# Design review: a helical minibinder against a Streptomyces DUF6907 protein

This site on the DUF6907 domain-containing protein from Streptomyces mixes charged side chains, mostly acidic, with hydrophobic ones spread over strands and loops. A binder has to cover the nonpolar surface without cutting nearby charges and backbone groups off from water and leaving them unpaired.

Target sequence, possibly a single domain of the protein: MNEPRTVTLATVDHGDVTVPEPAWCAGHDDHVPVHRSDLTHYGPETTLAFRGTVLHRFLIGQAPYAALDTRELCGYLLQEEYAVSITPADLDAFAAALVEHAAVLRHQARELSVLLAGGAQ

Starting minibinder, 94 residues: SLKKELERRAAGLANSFKVEYQSAKGDEEKRKEIVEEIKEKLKVLAKQVAEGEEKEKLLKKVEKILKKIVEEEDEAAYKELYKVFVEYIDKKMN

Every structure and binding outcome here is predicted; none is measured.

At the start, binder helix 1 runs from target Asp30 and Val32, across the strands bearing Tyr42, Arg57, Leu59 and Leu78, to Leu68. Helix 2 meets target Val12 and the stretch from Val32 to Asp38, while helix 4 lies against target Leu78 to Glu81. Each variant is made from the baseline, the best design so far, and compared with it.

## The Asp30 loop and the neighbouring strands

E5R/Q48Y is predicted to bind far more tightly than the starting design. Binder Glu5, on helix 1, places one carboxylate against another, that of target Asp30. Arg5 turns this into a salt bridge, rests against target Tyr42 and hydrogen-bonds to the Gly27 backbone. On helix 2, Tyr48 keeps the hydrogen bond that Gln48 makes to the target Pro33 backbone, and its ring covers Pro33 as well as Val32. Either change could supply the gain, and both enter the baseline.

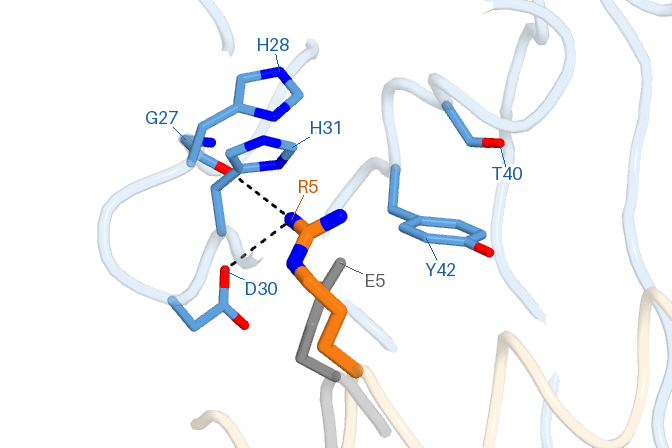
E5R near target Gly27, Asp30 and Tyr42, with the old side chain in gray, the new one in orange and target residues in blue. These views use one predicted model apiece and draw its polar contacts as dashes; the text counts only contacts that most of the models share.

R5Q/L13F scores about level with the baseline and is not kept. Gln5 gives up the salt bridge but finds hydrogen bonds to the backbone of target Asp30 and Val32, while Phe13 leans on target Asp38, which Leu13 only grazes. These contacts may compensate for the arginine, or the salt bridge may simply be dispensable.

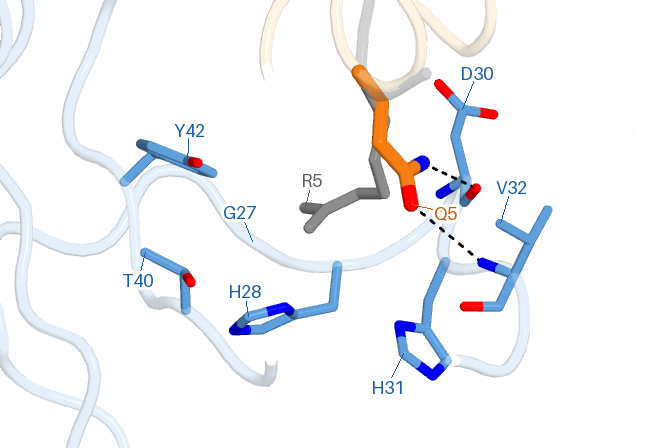
R5Q beside target Gly27, Asp30, Val32 and Tyr42.

R8F leaves the modelled interaction essentially unchanged, so the baseline stands. Binder Arg8 lies on target Tyr42 and Leu59 and pairs with Glu45. Phe8 loses that charge pair but spreads further across the strands, reaching target Arg57, Tyr76 and Leu78. Broader packing appears to roughly repay the lost salt bridge.

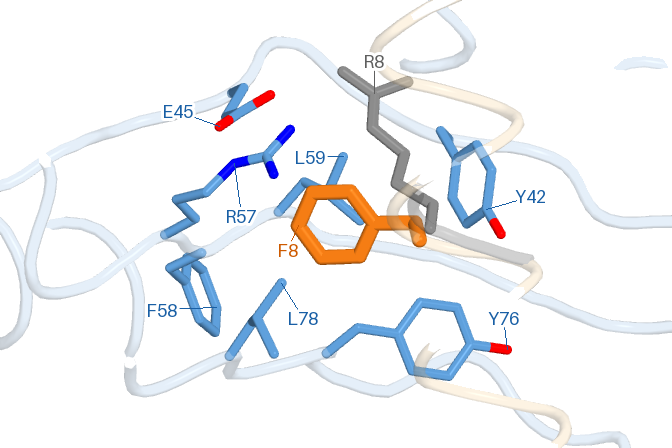
R8F among target Tyr42, Glu45, Arg57, Leu59, Tyr76 and Leu78.

## The Val32–Pro33 patch and the face of helix 1

With E7I/S16K/Y48K, the modelled interaction gets much weaker. In the baseline, binder Glu7 pairs with target Arg57, Ser16 touches target Leu68, and Tyr48 covers target Val32 and Pro33. The variant cannot be placed reliably, so its contacts are unknown. Removing a charge pair and putting lysine on a nonpolar patch are both plausible causes.

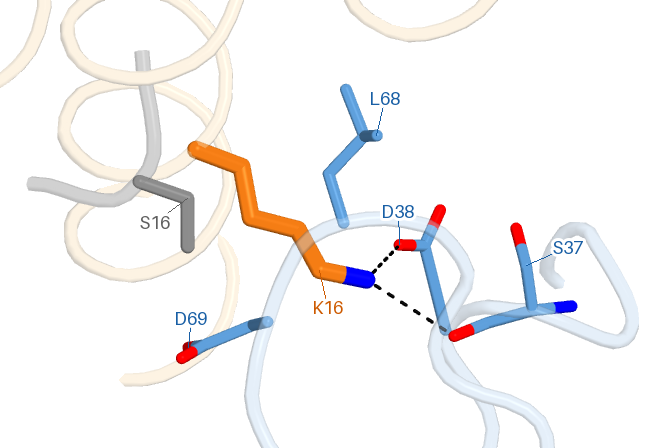
S16K near target Ser37, Asp38, Leu68 and Asp69.

Y48G scores far below the baseline. Glycine offers neither a ring to cover target Val32 and Pro33 nor a hydroxyl to reach the backbone, and it also tends to destabilize helices. No dependable complex emerges. Because this is a single change, it shows that the baseline relies heavily on binder Tyr48.

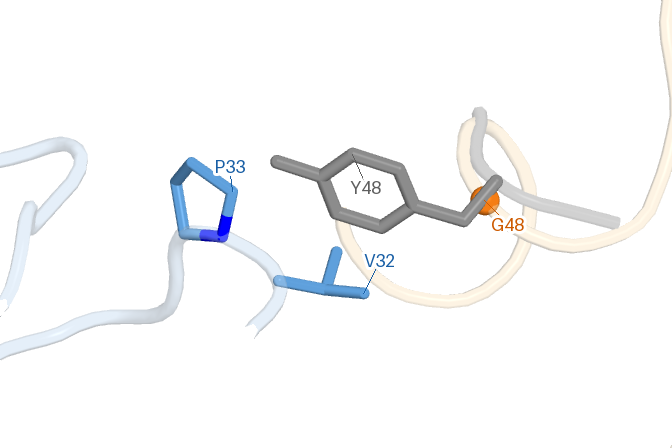
Y48G opposite target Val32 and Pro33.

E7K/E20Q is predicted to bind more weakly. Lys7 loses the glutamate's salt bridge to target Arg57 and finds no lasting partner. Further along helix 1, Gln20 stays against target Leu68, as Glu20 does, and adds a hydrogen bond to its backbone. The charge reversal near an arginine is the likelier cause, although the changes are not tested separately.

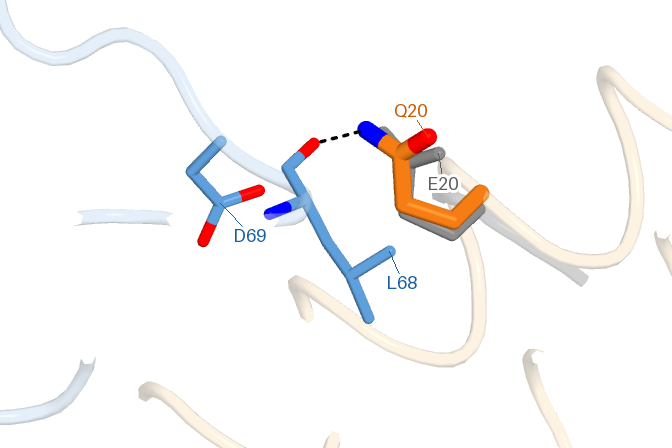
E20Q next to target Leu68 and Asp69.

A11M/E40K/V44A falls far below the baseline. Binder Ala11 sits against target Leu78, Val44 rests on target Val12, and Glu40 only brushes target His35. With no trustworthy structure for the variant, the explanation is tentative: methionine may crowd a space that suits alanine, while Ala44 may be too short to preserve the valine's packing.

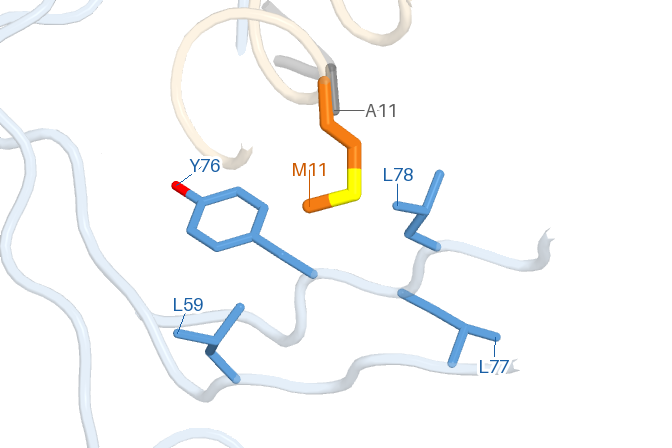
A11M facing target Leu59, Tyr76 and Leu78.

L2G/L13P makes the modelled interaction far weaker, and the binder's placement becomes uncertain. Gly2 removes the side chain that touches target Val32. Leu13 has little contact to lose, but proline lacks the backbone NH that a helix needs, so distortion of helix 1 is a reasonable suspicion.

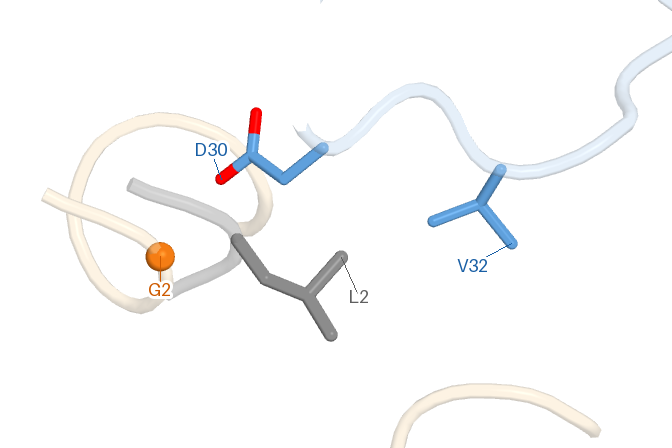
L2G close to target Asp30 and Val32.

Y48L/K83E is predicted to bind much more weakly. Leucine is hydrophobic but cannot reproduce the hydrogen bond from Tyr48 to target Pro33. On helix 4, Lys83 pairs with target Glu81 in the baseline, so glutamate would bring like charges together. The prediction settles on no reliable arrangement, and either change could be responsible.

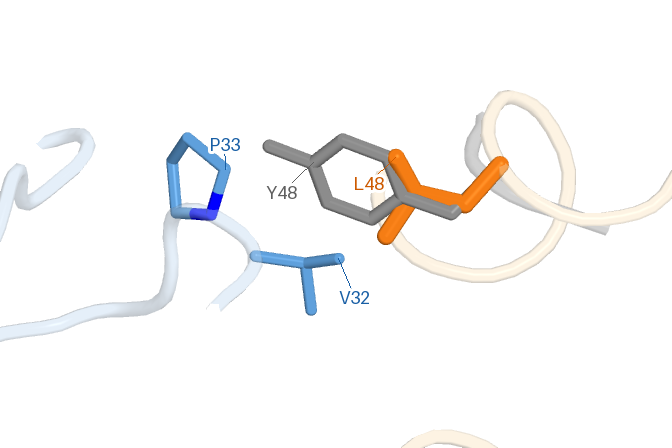
Y48L alongside target Val32 and Pro33.

## Around target Asp38 and Leu68

R9W is predicted to bind more tightly and joins the baseline. Binder Arg9, on helix 1, lies against target Asp38 and hydrogen-bonds to its backbone. Trp9 also touches and hydrogen-bonds to that residue, while extending onto target Val34. Binder Arg5 gains a bond to the target Thr40 backbone, and Ser1 loses its bond to target Asp30. An indole may suit this mixed surface because it combines a broad nonpolar face with a hydrogen-bond donor.

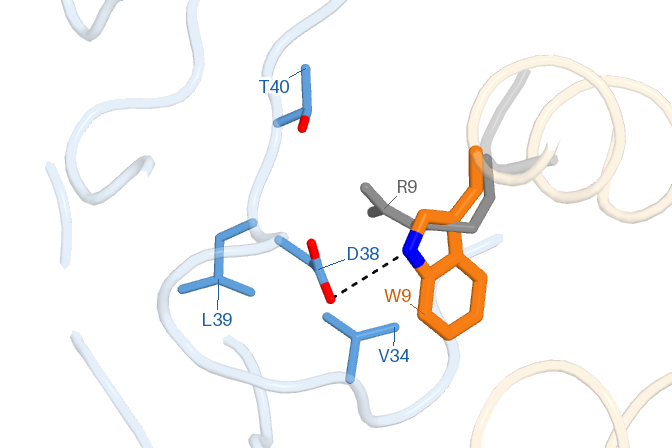
R9W beside target Val34, Asp38 and Thr40.

R5E/W9Q/E37I scores below the new baseline. Glu5 still touches target Asp30 but loses the arginine's salt bridge, backbone hydrogen bonds and contact with target Tyr42. Gln9 hardly reaches target Val34 and Asp38. On helix 2, Ile37 meets target Leu68 just as Glu37 does, which points to the helix 1 changes as the probable cost.

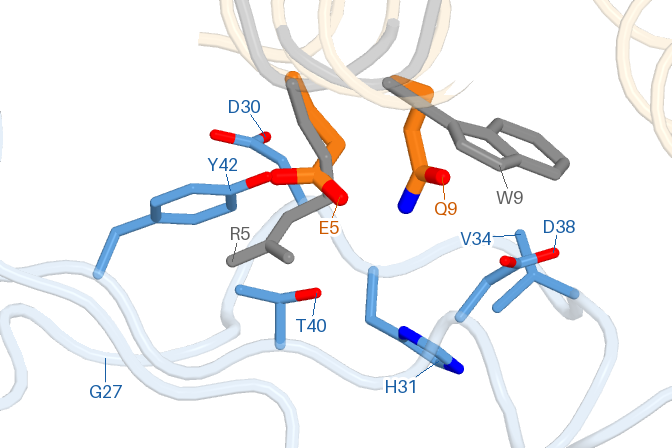
R5E and W9Q with target Gly27, Asp30, Val34, Asp38 and Tyr42.

S16F/E37L makes no clear difference to predicted binding and is not carried forward. Both positions touch target Leu68 before and after the change. Phe16 also reaches target Asp69, while binder Lys41 loses contact with target His35. Adding nonpolar bulk around this loop does not seem sufficient in itself.

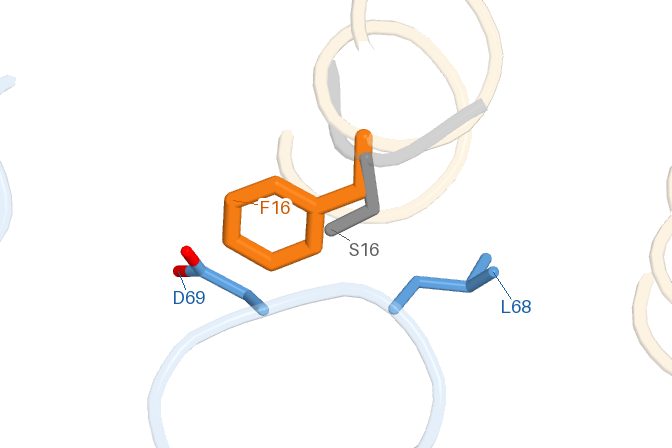
S16F against target Leu68 and Asp69.

## Helix 2 against Val12 and Pro33

The modelled interaction gets much weaker with S16T/V44K. Threonine is a modest change beside target Leu68, though less favourable in a helix. Lysine puts a long, charged side chain where binder Val44 meets target Val12. The variant has no reliable bound structure, but the mismatch at position 44 is the stronger suspect, consistent with the earlier variant containing V44A.

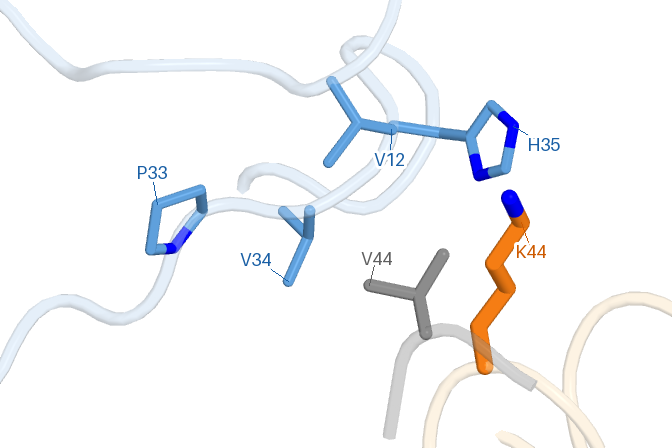
V44K near target Val12, Pro33, Val34 and His35.

Y48F is predicted to bind far more weakly. Phe48 still covers target Val32 and Pro33, but without a hydroxyl it cannot hydrogen-bond to the Pro33 backbone. Packing is also lost between binder Leu2 and target Val32, and between binder Trp9 and target Asp38. Since only the hydroxyl is removed, its bond probably helps hold the binder in register with this loop. The starting glutamine makes the same bond, and tyrosine combines it with an aromatic face.

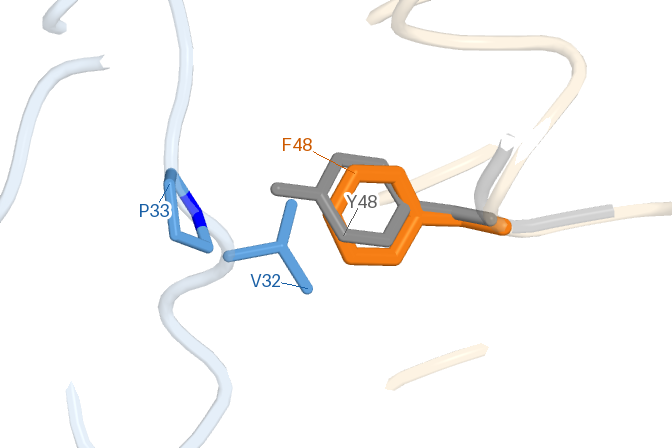
Y48F over target Val32 and Pro33.

## The helix 1 contacts and the binder's periphery

E87K scores about the same as the baseline and is not adopted. Neither glutamate nor lysine at this helix 4 position holds a contact with the target, which fits the lack of response to a full charge reversal.

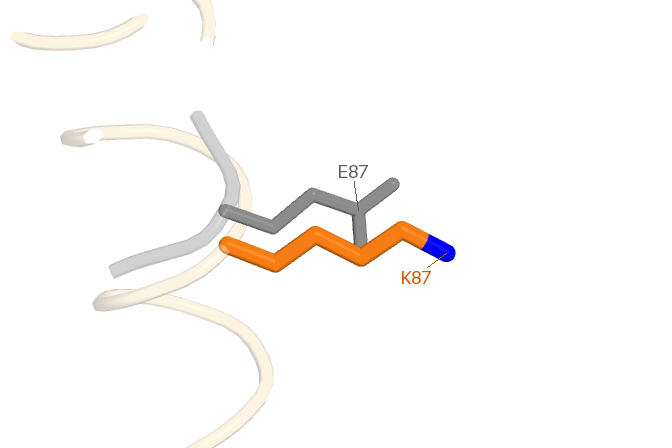
E87K on the binder, with no target residue near enough to draw.

R5N/E40S weakens the modelled interaction. The shorter Asn5 touches target Asp30 and bonds to its backbone, but loses the salt bridge and the reach to target Gly27, Thr40 and Tyr42. Binder Leu2 and Trp9 also lose packing. New polar contacts, from Ser40 to target His35, Arg8 to target Asp30 and Ser16 to target Asp69, apparently do not make up the difference.

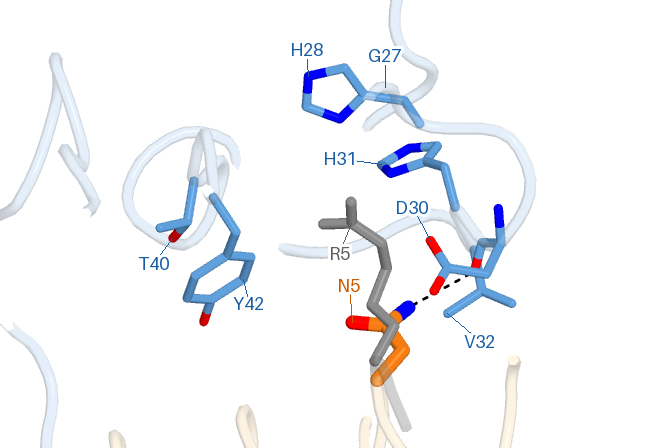
R5N among target Gly27, Asp30, Thr40 and Tyr42.

R8F/L45H scores above the baseline and replaces it. Phe8 again trades the arginine's salt bridge for broad packing on target Tyr42, Glu45, Arg57, Leu59, Tyr76 and Leu78. Binder Lys4 gains contact with target Glu45, and Ala11 with target Leu78. Neither Leu45 nor His45, on helix 2, touches the target consistently. R8F alone is neutral in the earlier baseline, so the gain may depend on His45 or on the Trp9 now beside Phe8; the contacts do not settle which.

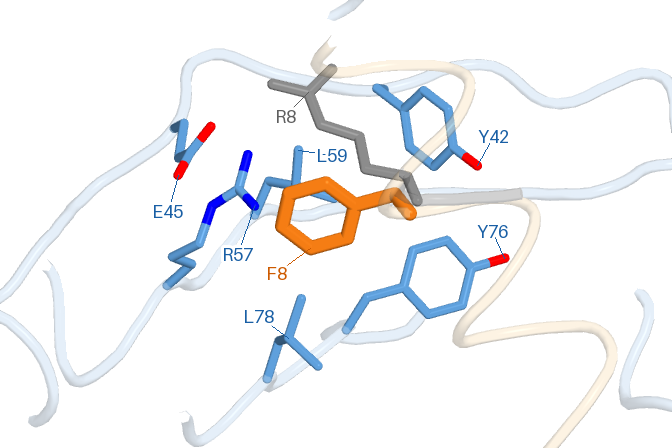
R8F on the strands bearing target Tyr42, Glu45, Arg57, Leu59, Tyr76 and Leu78.

With M93F, predicted binding stays about where it is, and the baseline keeps methionine. The position lies near the end of helix 4, where neither side chain engages the target in a sustained way.

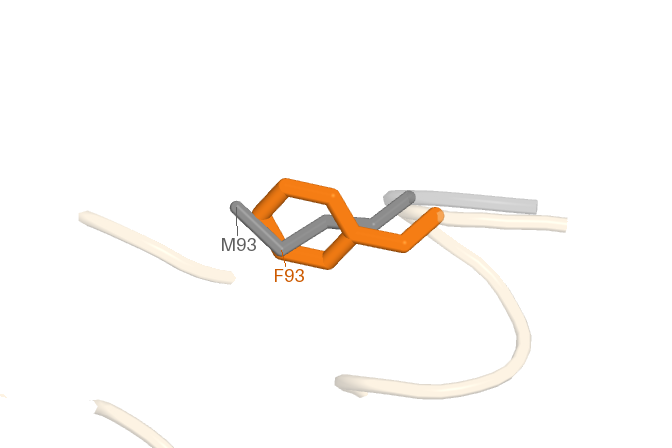
M93F on the binder, with no target residue within drawing range.

K25S/E37I/E87K is predicted to bind more tightly, and all three changes are kept. Binder positions 25, in a loop, and 87 have no persistent target contact before or after. Ile37 replaces a charged side chain against target Leu68, and binder Ile38 now joins it there. Binder Ser16 bonds to target Asp69 and His45 reaches target Val34, as Trp9 loses its contact with that valine. A better nonpolar fit around Leu68 is plausible, but E37I is never tested alone and also appears in a variant predicted to be weaker.

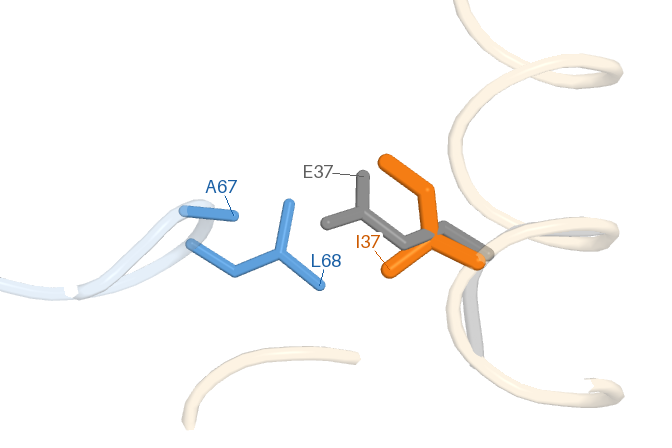
E37I next to target Ala67 and Leu68.

## The interface as a whole

The best design carries E5R/R8F/R9W/K25S/E37I/L45H/Q48Y/E87K. It is predicted to bind far more tightly than the starting design, and its interface is modelled with confidence.

Its sequence: SLKKRLEFWAAGLANSFKVEYQSASGDEEKRKEIVEIIKEKLKVHAKYVAEGEEKEKLLKKVEKILKKIVEEEDEAAYKELYKVFVKYIDKKMN

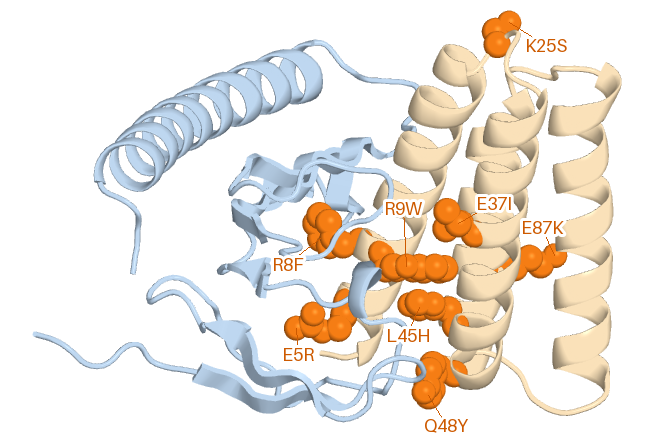
The whole final complex, with the target in pale blue, the binder in pale orange and side chains that differ from the start as orange spheres.

The predictions most clearly favor tyrosine at binder position 48, covering target Val32 and Pro33 while hydrogen-bonding to the backbone. Along helix 1, they favor a long hydrogen-bond donor at position 5, with arginine retained and glutamine tolerated alongside L13F. They also favor an acid at 7 opposite target Arg57 and tryptophan at 9 beside target Asp38. Phenylalanine at 8 covers the strands, though its advantage appears only in the company of binder Trp9 and His45.

Evidence from combined changes is less direct, but supports a small residue at binder position 11, a compact hydrophobic one at 44 and possibly isoleucine at 37. In the final model, binder Lys41 pairs with target Asp38, Lys79 and Lys83 pair with target Glu81, and Tyr82 bridges target Leu78 and Glu80, although none of these is tested alone.

The predictions argue against losing the hydroxyl at binder position 48 and, more tentatively, against acidic or short side chains at 5, charge reversal at 7 or 83, lysine at 44 and proline within helix 1. Extra contacts alone do not reliably help: the favored designs cover the target's nonpolar patches while keeping partners for the backbone groups and charges beside them.